Scientist: Which surface of the target does this binder cover?

Colleague: A stretch of strands and neighbouring loops on a polysaccharide export protein from Anaeromyxobacter, where charged and hydrophobic side chains lie close together. All structures and binding outcomes here are computed, not measured.

Scientist: The target sequence is: MRRMTLLLSLAAAACASTTKGERVATQPPSEYRIGREDVLEIVVWHEPELTRVMPVRPDGFIALPLAGEVQAAGKTPAELRTALTTALTPYVKDAAVAVLVREINGPRFSVMGEVTHAGTFPLRGAISVTQALATAGGTNEFAGDEVVWLRQKPDGKQEKVRLSLKELVHGDVEGALWLSPGDVLYVP

The 66-residue starting minibinder is: DPIIDFLEKIISILEKMLQRLREMKNDKSLGLSEEQKDAILDTYRKISTIHLDVRFALSQYKADNQ

Predicted complex (target, then binder):
């Protein structure tokens, strides 16, 4: 009896610690990464003529006096701060840089039709059709079972895919249905 | 183009039908039963699907012929 009680206590502690640690380790907070068309404020301490508010260009770069062109898209604000500090070191003694995010305008998708909150939403990471509908607050009372997925093809024509909402919720196609920038979901 | 004109007229008619069905569903003065409201919603959804199909056909026709 004493050996079983000790083993059960150790197993319970290990399960609790493992479960809690695994949940924390597997779902860290998403970090913000700078996107194209985001508006940044670059502050250079004691250098007001280098302090600028600018959008990230469509090619992912920002341009600063002296530092030239620096890739901003894909970096965190801290990574961009470090890159700018390094780029300014030949020109500014003891360069101290802060990167402030004024606007987030990165890749987007749209949800339209018979949904609770129709609109345009940021596309941050891998977002499935089901997650996109959830972002819009789900369907309203006028919606049927159909979801229409519209995607602009490189040739300028639209690809239209008809989906069943019931099959999406119960079906097994979520992994193949990731959104791309500019995708539109329409709920008739 | 007479095909474009025809499809645009069909789209306009379908939009008016959808608006009327939405108004009927929401009109409490009609005293509709839950079964009658469900029938209106079912009809609305069928017409909404047809409306989308016609709009898609128009878009494809324009892309192929203009």

Each candidate is built on the reference, the best design so far. The first changes binder arginine 22 to methionine and leucine 52 to arginine. In helix 1, Arg22 pairs with target Glu114 and rests on Phe142; in helix 2, Leu52 covers target Val148 and Tyr186. Do these swaps compromise predicted binding?

Colleague: Yes, they compromise it, and no reliable pose emerges. Losing a salt bridge and putting charge on a hydrophobic patch could both contribute.

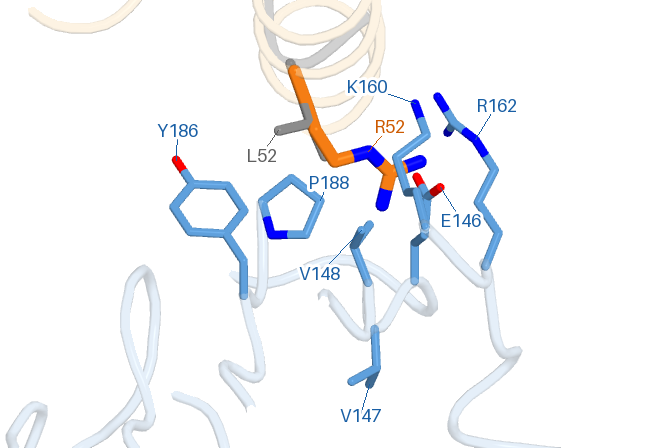
Leucine 52 to arginine near target Val148 and Tyr186, with the old side chain gray, the new one orange and target residues blue. In every panel, a dashed line is a polar contact in that particular model; the text counts only contacts that most of the models share.

Scientist: Next come serine 48 to leucine and glutamine 60 to leucine, both in helix 2. Ser48 sits against target Pro188, and Gln60 grazes target Gln158. Is this candidate predicted to bind more strongly?

Colleague: No, more weakly. Its placement is uncertain, but leucine may be too bulky for the space beside Pro188.

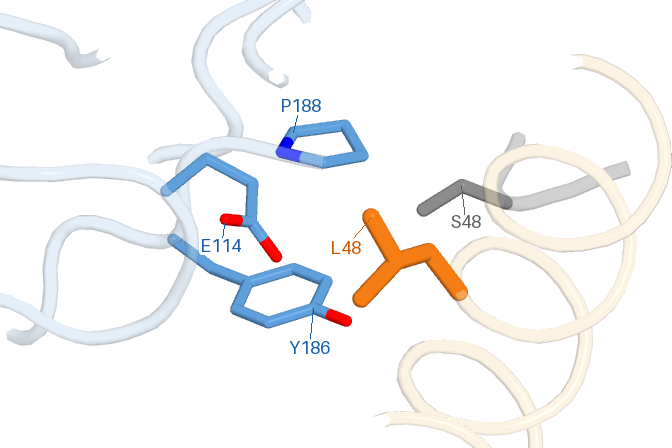
Serine 48 to leucine near target Glu114, Tyr186 and Pro188.

Scientist: Take leucine 52 to phenylalanine, on that hydrophobic patch, with aspartate 53 to glutamate. Asp53 forms salt bridges with target Lys160 and Arg162. Is the prediction stronger or weaker than the reference?

Colleague: Far stronger, and this becomes the reference. Phe52 keeps leucine's contacts and adds target Leu150 and Lys160. Glu53 holds both bridges, despite lying near the target's like-charged Glu146. The ring probably covers the patch more fully, though the longer acid may also help.

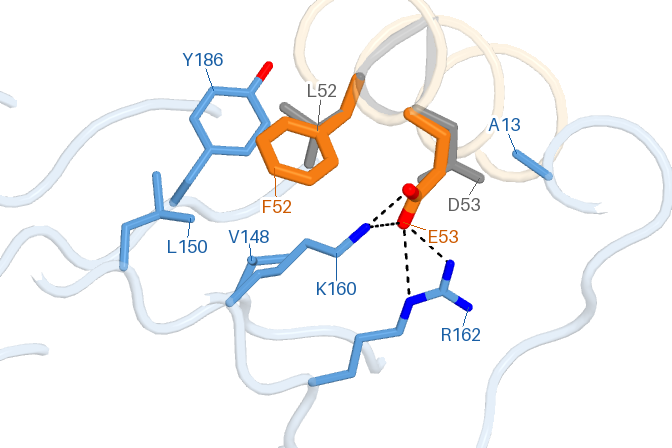
Leucine 52 to phenylalanine and aspartate 53 to glutamate near target Val148, Leu150, Lys160, Arg162 and Tyr186.

Scientist: Binder Lys25 pairs with target Glu141 and leans on Phe142, while Glu53 has its two bridges. Tell me what lysine 25 to glutamine plus glutamate 53 to isoleucine does to affinity.

Colleague: It sharply lowers predicted affinity, leaving no dependable pose. Both swaps remove a charge that complements the target, which is the likely cost.

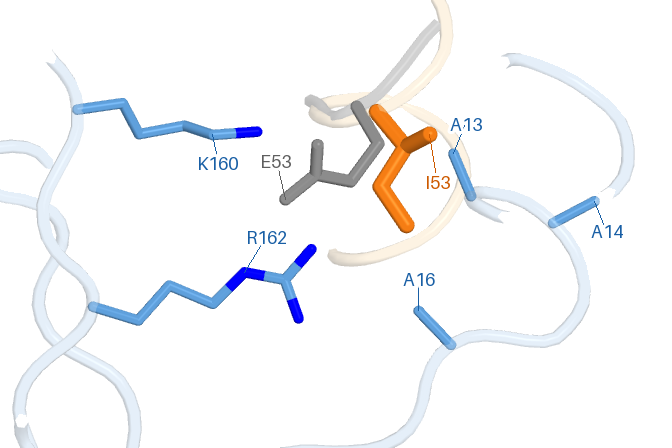
Glutamate 53 to isoleucine near target Lys160 and Arg162.

Scientist: Binder Arg45, in helix 2, hydrogen-bonds to the target's loop backbone at Glu141, Phe142 and Ala143, and lies against Gly144. If we change arginine 45 to valine and the bridging glutamate 53 to tyrosine, do we lose affinity?

Colleague: Yes, predicted affinity falls steeply. The complex is unresolved, but valine's side chain cannot donate hydrogen bonds, and tyrosine lacks glutamate's charge.

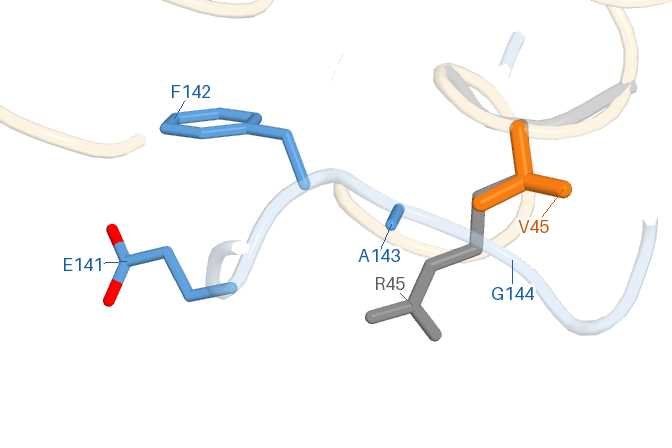
Arginine 45 to valine beside target Glu141 through Gly144.

Scientist: Now glutamate 53 to lysine, facing the same basic pair, and tyrosine 61 to arginine, at a helix 2 position without steady target contact. Is binding compromised?

Colleague: Yes, severely, in the prediction. There is no trustworthy pose, but Lys53 would plausibly repel target Lys160 and Arg162.

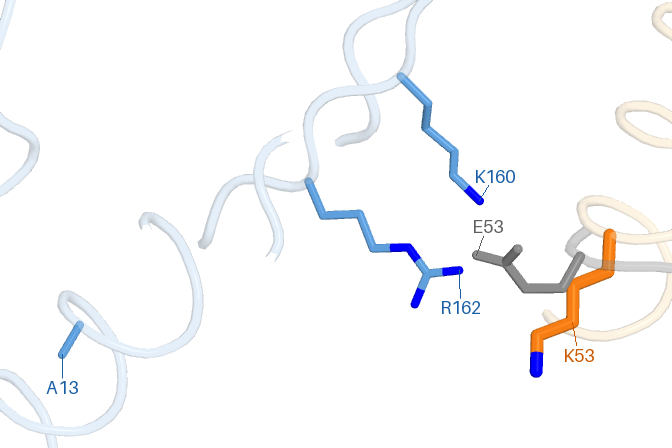
Glutamate 53 to lysine near target Lys160 and Arg162.

Scientist: Binder Ile3, in helix 1, has no lasting target contact, while Thr49 hydrogen-bonds to target Glu146 in the starting design. Do isoleucine 3 to glutamine and threonine 49 to lysine make a stronger binder?

Colleague: No, it is predicted to bind about as well, so the reference stays. Gln3 makes no steady contact, and Lys49 only brushes target Glu146 and Pro188. A nearby opposite charge apparently does not guarantee a salt bridge.

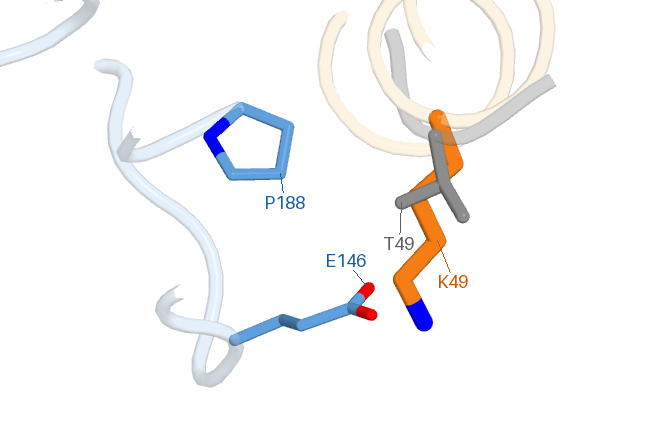
Threonine 49 to lysine near target Glu146 and Pro188.

Scientist: Consider arginine 55 to methionine and phenylalanine 56 to tyrosine, in helix 2. Arg55 has no steady target partner; Phe56 rests on target Leu150 and Lys160. Which describes this candidate, stronger or weaker?

Colleague: Stronger, as modelled, and both swaps carry forward. Met55 reaches target Tyr186. Tyr56 retains the ring contacts and hydrogen-bonds to the backbone of target Gln158, as binder Gln60 now does too. Added packing and a polar anchor could each contribute.

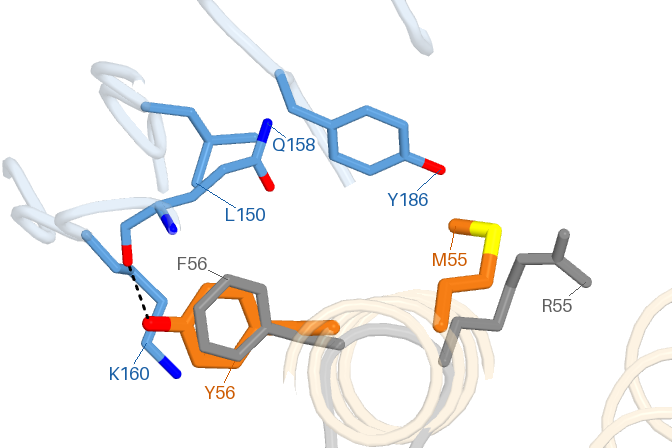
Phenylalanine 56 to tyrosine and arginine 55 to methionine near target Leu150, Gln158, Lys160 and Tyr186.

Scientist: Binder Lys25 and Arg45 both hold the target loop around Glu141. What do lysine 25 to asparagine and arginine 45 to isoleucine do to affinity?

Colleague: They greatly lower the computed affinity. No clear binding mode appears, perhaps because the loop loses a salt bridge and backbone hydrogen bonds together.

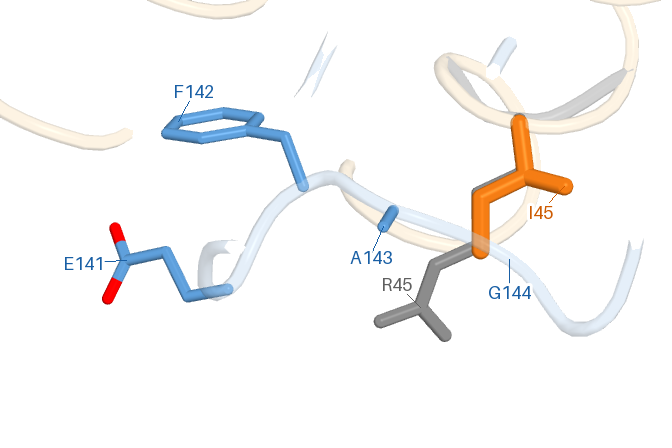
Arginine 45 to isoleucine beside target Glu141 through Gly144.

Scientist: Suppose we change glutamate 53 to isoleucine and tyrosine 56 to phenylalanine. The old residues bridge to the basic pair and bond to target Gln158, respectively. Do we lose affinity?

Colleague: Yes, expected affinity drops heavily, and the pose is uncertain. An earlier reference accommodates Phe56, so I suspect mainly the missing charge, though the hydroxyl goes too.

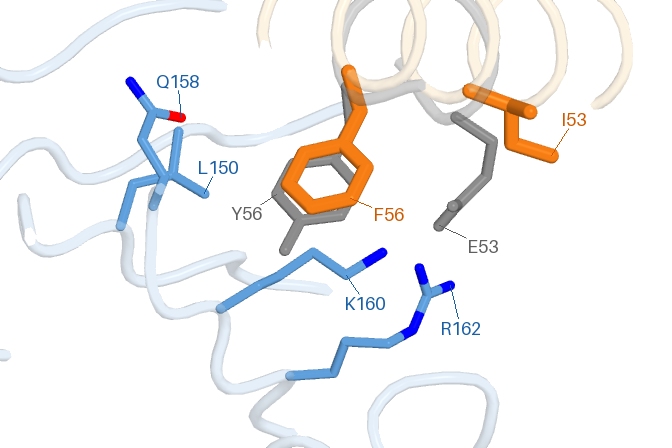
Tyrosine 56 to phenylalanine and glutamate 53 to isoleucine near target Leu150, Gln158, Lys160 and Arg162.

Scientist: Binder Thr49 now only skims target Glu146 and Pro188, and Ala63, late in helix 2, touches target Lys157. Is binding enhanced by threonine 49 to asparagine with alanine 63 to valine?

Colleague: Yes, predicted binding is enhanced, making this the reference. Asn49 hydrogen-bonds to target Arg162 and sits against Pro188, while Val63 covers target Gly156 as well as Lys157. The amide's reach and valine's extra surface may both help.

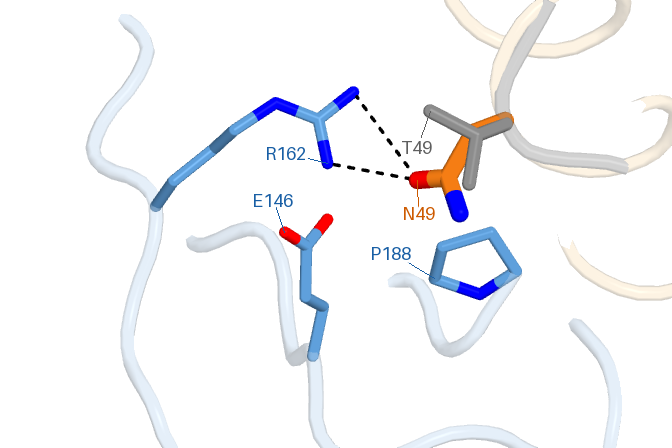
Threonine 49 to asparagine near target Glu146, Arg162 and Pro188.

Scientist: Next are arginine 45 to lysine and tyrosine 56 to aspartate. Arg45 grips the loop backbone; Tyr56 contacts target Leu150, Gln158 and Lys160. Does this compromise binding?

Colleague: Yes, the predicted loss is large, with no convincing pose. Lysine keeps the charge but lacks arginine's broad array of hydrogen-bond donors, and aspartate probably cannot replace a ring's packing, even beside Lys160.

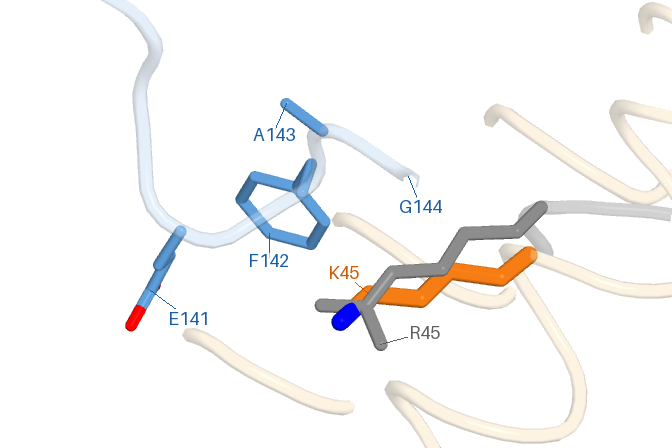
Arginine 45 to lysine beside target Glu141 through Gly144.

Scientist: Binder Val63 touches target Gly156 and Lys157, and Asp64 forms a salt bridge with that lysine. With valine 63 to proline and aspartate 64 to asparagine, is the candidate stronger?

Colleague: No, it is predicted to be far weaker. Neither new residue keeps steady contact, and binder Gln60 loses its packing against Lys157. Proline may disturb the helix end while asparagine removes the attracting charge.

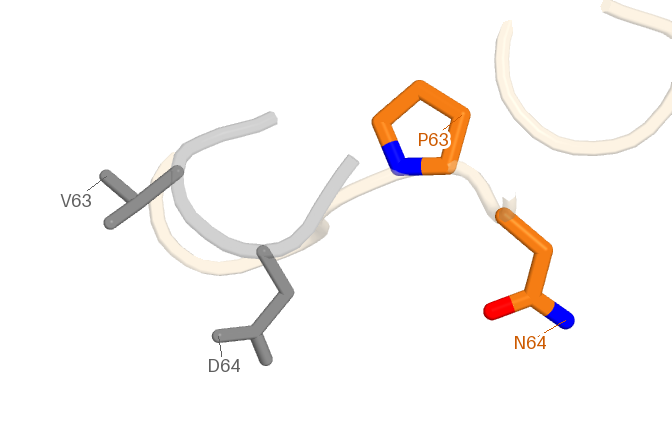
Valine 63 to proline and aspartate 64 to asparagine in the binder.

Scientist: What about arginine 22 to methionine with arginine 45 to alanine? These arginines hold target Glu114 and the loop backbone, respectively. Stronger or weaker than the reference?

Colleague: Much weaker, by prediction. The binder cannot be placed reliably, presumably because neither replacement can supply those polar contacts.

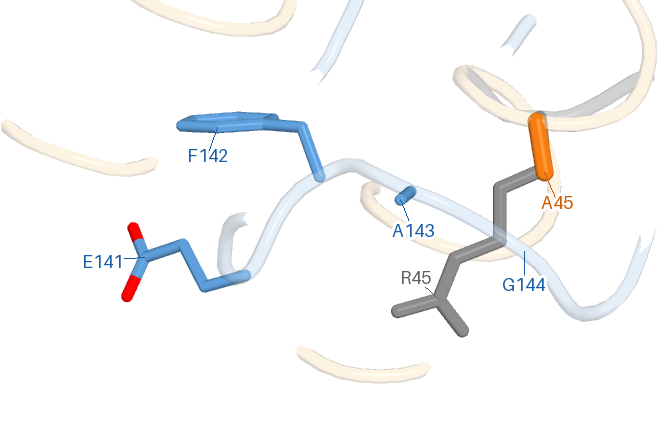
Arginine 45 to alanine beside target Glu141 through Gly144.

Scientist: Binder Tyr56 bonds to target Gln158, and Asp64 pairs with target Lys157. Tell me how tyrosine 56 to phenylalanine and aspartate 64 to alanine affect affinity.

Colleague: They lower modelled affinity. Phe56 keeps the packing without the hydrogen bond, and Ala64 has no steady partner. Binder Gln60 and Val63 also lose packing around Lys157, suggesting that this end of the helix loosens.

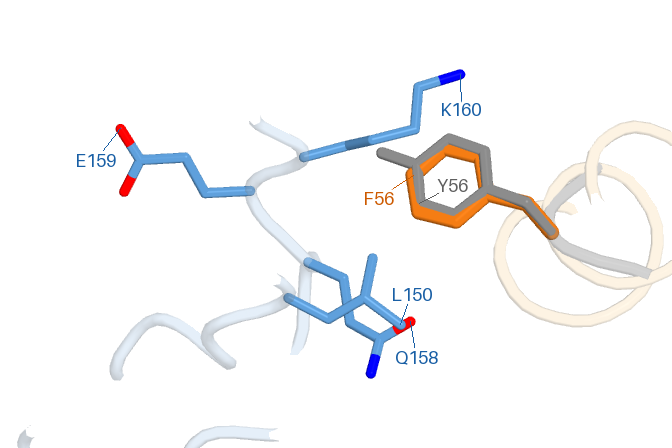
Tyrosine 56 to phenylalanine near target Leu150, Gln158 and Lys160.

Scientist: Arginine 45 to lysine and glutamate 53 to aspartate preserve the charges facing the target's loop and basic pair. Do we lose affinity?

Colleague: Yes, computed affinity falls a long way. Lys45 still touches target Ala143 and Gly144 but makes none of the backbone bonds. Asp53 bridges only to target Arg162, and binder Tyr56 loses its packing against Gln158. Geometry seems to matter beyond charge, although aspartate reaches both partners in the starting design, so its length alone is no explanation.

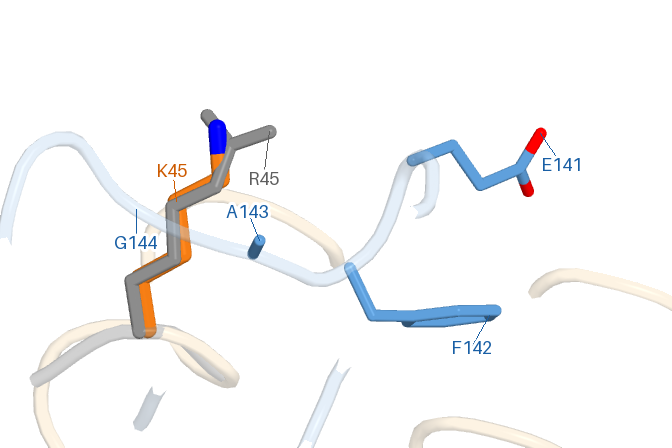
Arginine 45 to lysine near target Glu141, Phe142, Ala143 and Gly144.

Scientist: Binder Asn26, in helix 1, lightly touches target Glu141 and Phe142, while Tyr56 spans target Leu150, Gln158 and Lys160. Do asparagine 26 to leucine and tyrosine 56 to histidine enhance binding?

Colleague: No, predicted binding is greatly diminished. Leu26 settles against Phe142, but His56 retains only Lys160. Binder Gln60 loses its bond to Gln158, and Val63 leaves target Lys157. The smaller, more polar ring probably fails to span this surface.

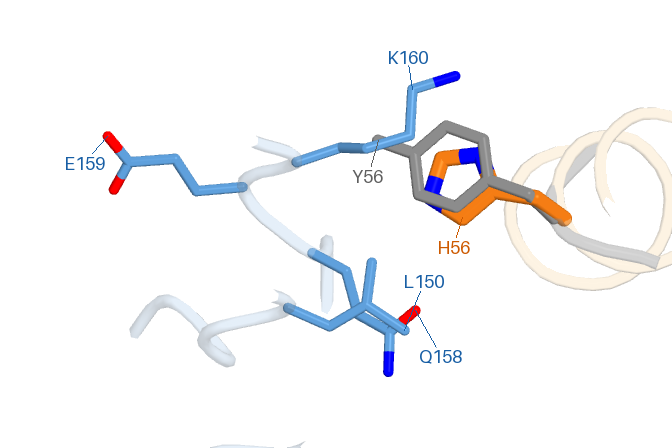
Tyrosine 56 to histidine near target Leu150, Gln158 and Lys160.

Scientist: Now arginine 22 to glutamate and aspartate 64 to glutamate, whose present partners are target Glu114 and Lys157, respectively. Does that compromise binding?

Colleague: Yes, drastically, according to the prediction, and no pose is dependable. Repulsion between binder Glu22 and target Glu114 is the likelier cause, though the longer acid at 64 is not tested alone.

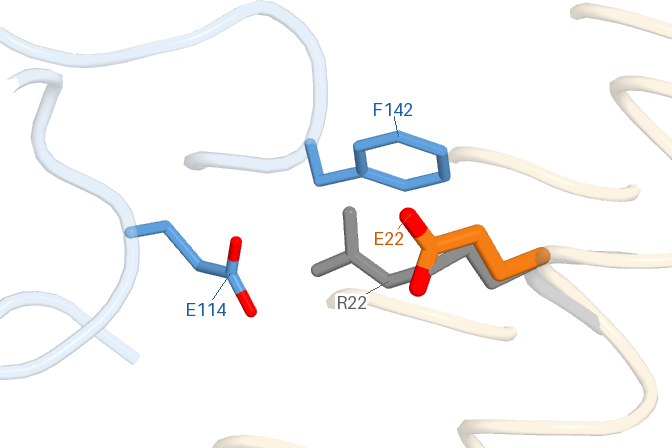
Arginine 22 to glutamate near target Glu114 and Phe142.

Scientist: Which design comes out best overall?

Colleague: The one carrying threonine 49 to asparagine, leucine 52 to phenylalanine, aspartate 53 to glutamate, arginine 55 to methionine, phenylalanine 56 to tyrosine and alanine 63 to valine. It is predicted to bind far better than the start, with a confidently modelled interface.

Its sequence is: DPIIDFLEKIISILEKMLQRLREMKNDKSLGLSEEQKDAILDTYRKISNIHFEVMYALSQYKVDNQ

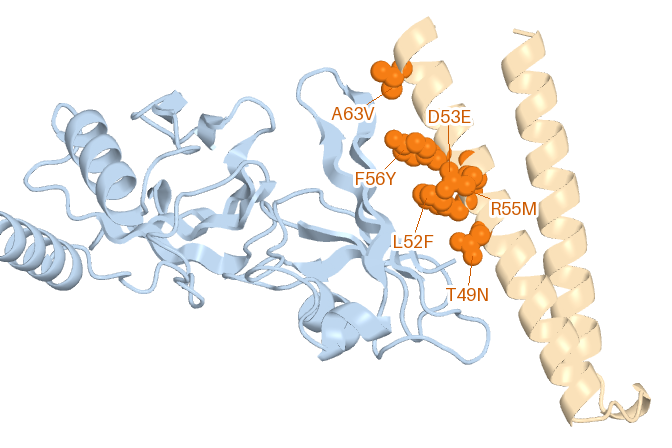
The whole final complex, with the target pale blue, the binder pale orange and side chains that differ from the start as orange spheres.

Scientist: So what does this target want from a binder?

Colleague: The swaps come in pairs, so individual roles are inferred. At the target's loops, the predictions favor positive side chains at binder positions 22 and 25, facing Glu114 and Glu141, and arginine at 45 to bond with the backbone. Binder Leu41 and Tyr44 also rest on target Phe142, but are never varied.

Along the strands, they favor binder Phe52 and Met55 over the hydrophobic patch, Glu53 against target Lys160 and Arg162, and Asn49 reaching that same arginine. Binder Tyr56 supplies both a broad ring and a bond to the backbone of target Gln158, which Gln60 also holds. At the helix end, they favor Val63 and Asp64 beside target Lys157.

The predictions argue against neutralizing or reversing the paired charges, adding charge at 52, shrinking the ring at 56, and possibly bulk at 48 or proline at 63. Even a swap that preserves charge looks risky when it gives up hydrogen bonds to the target's backbone.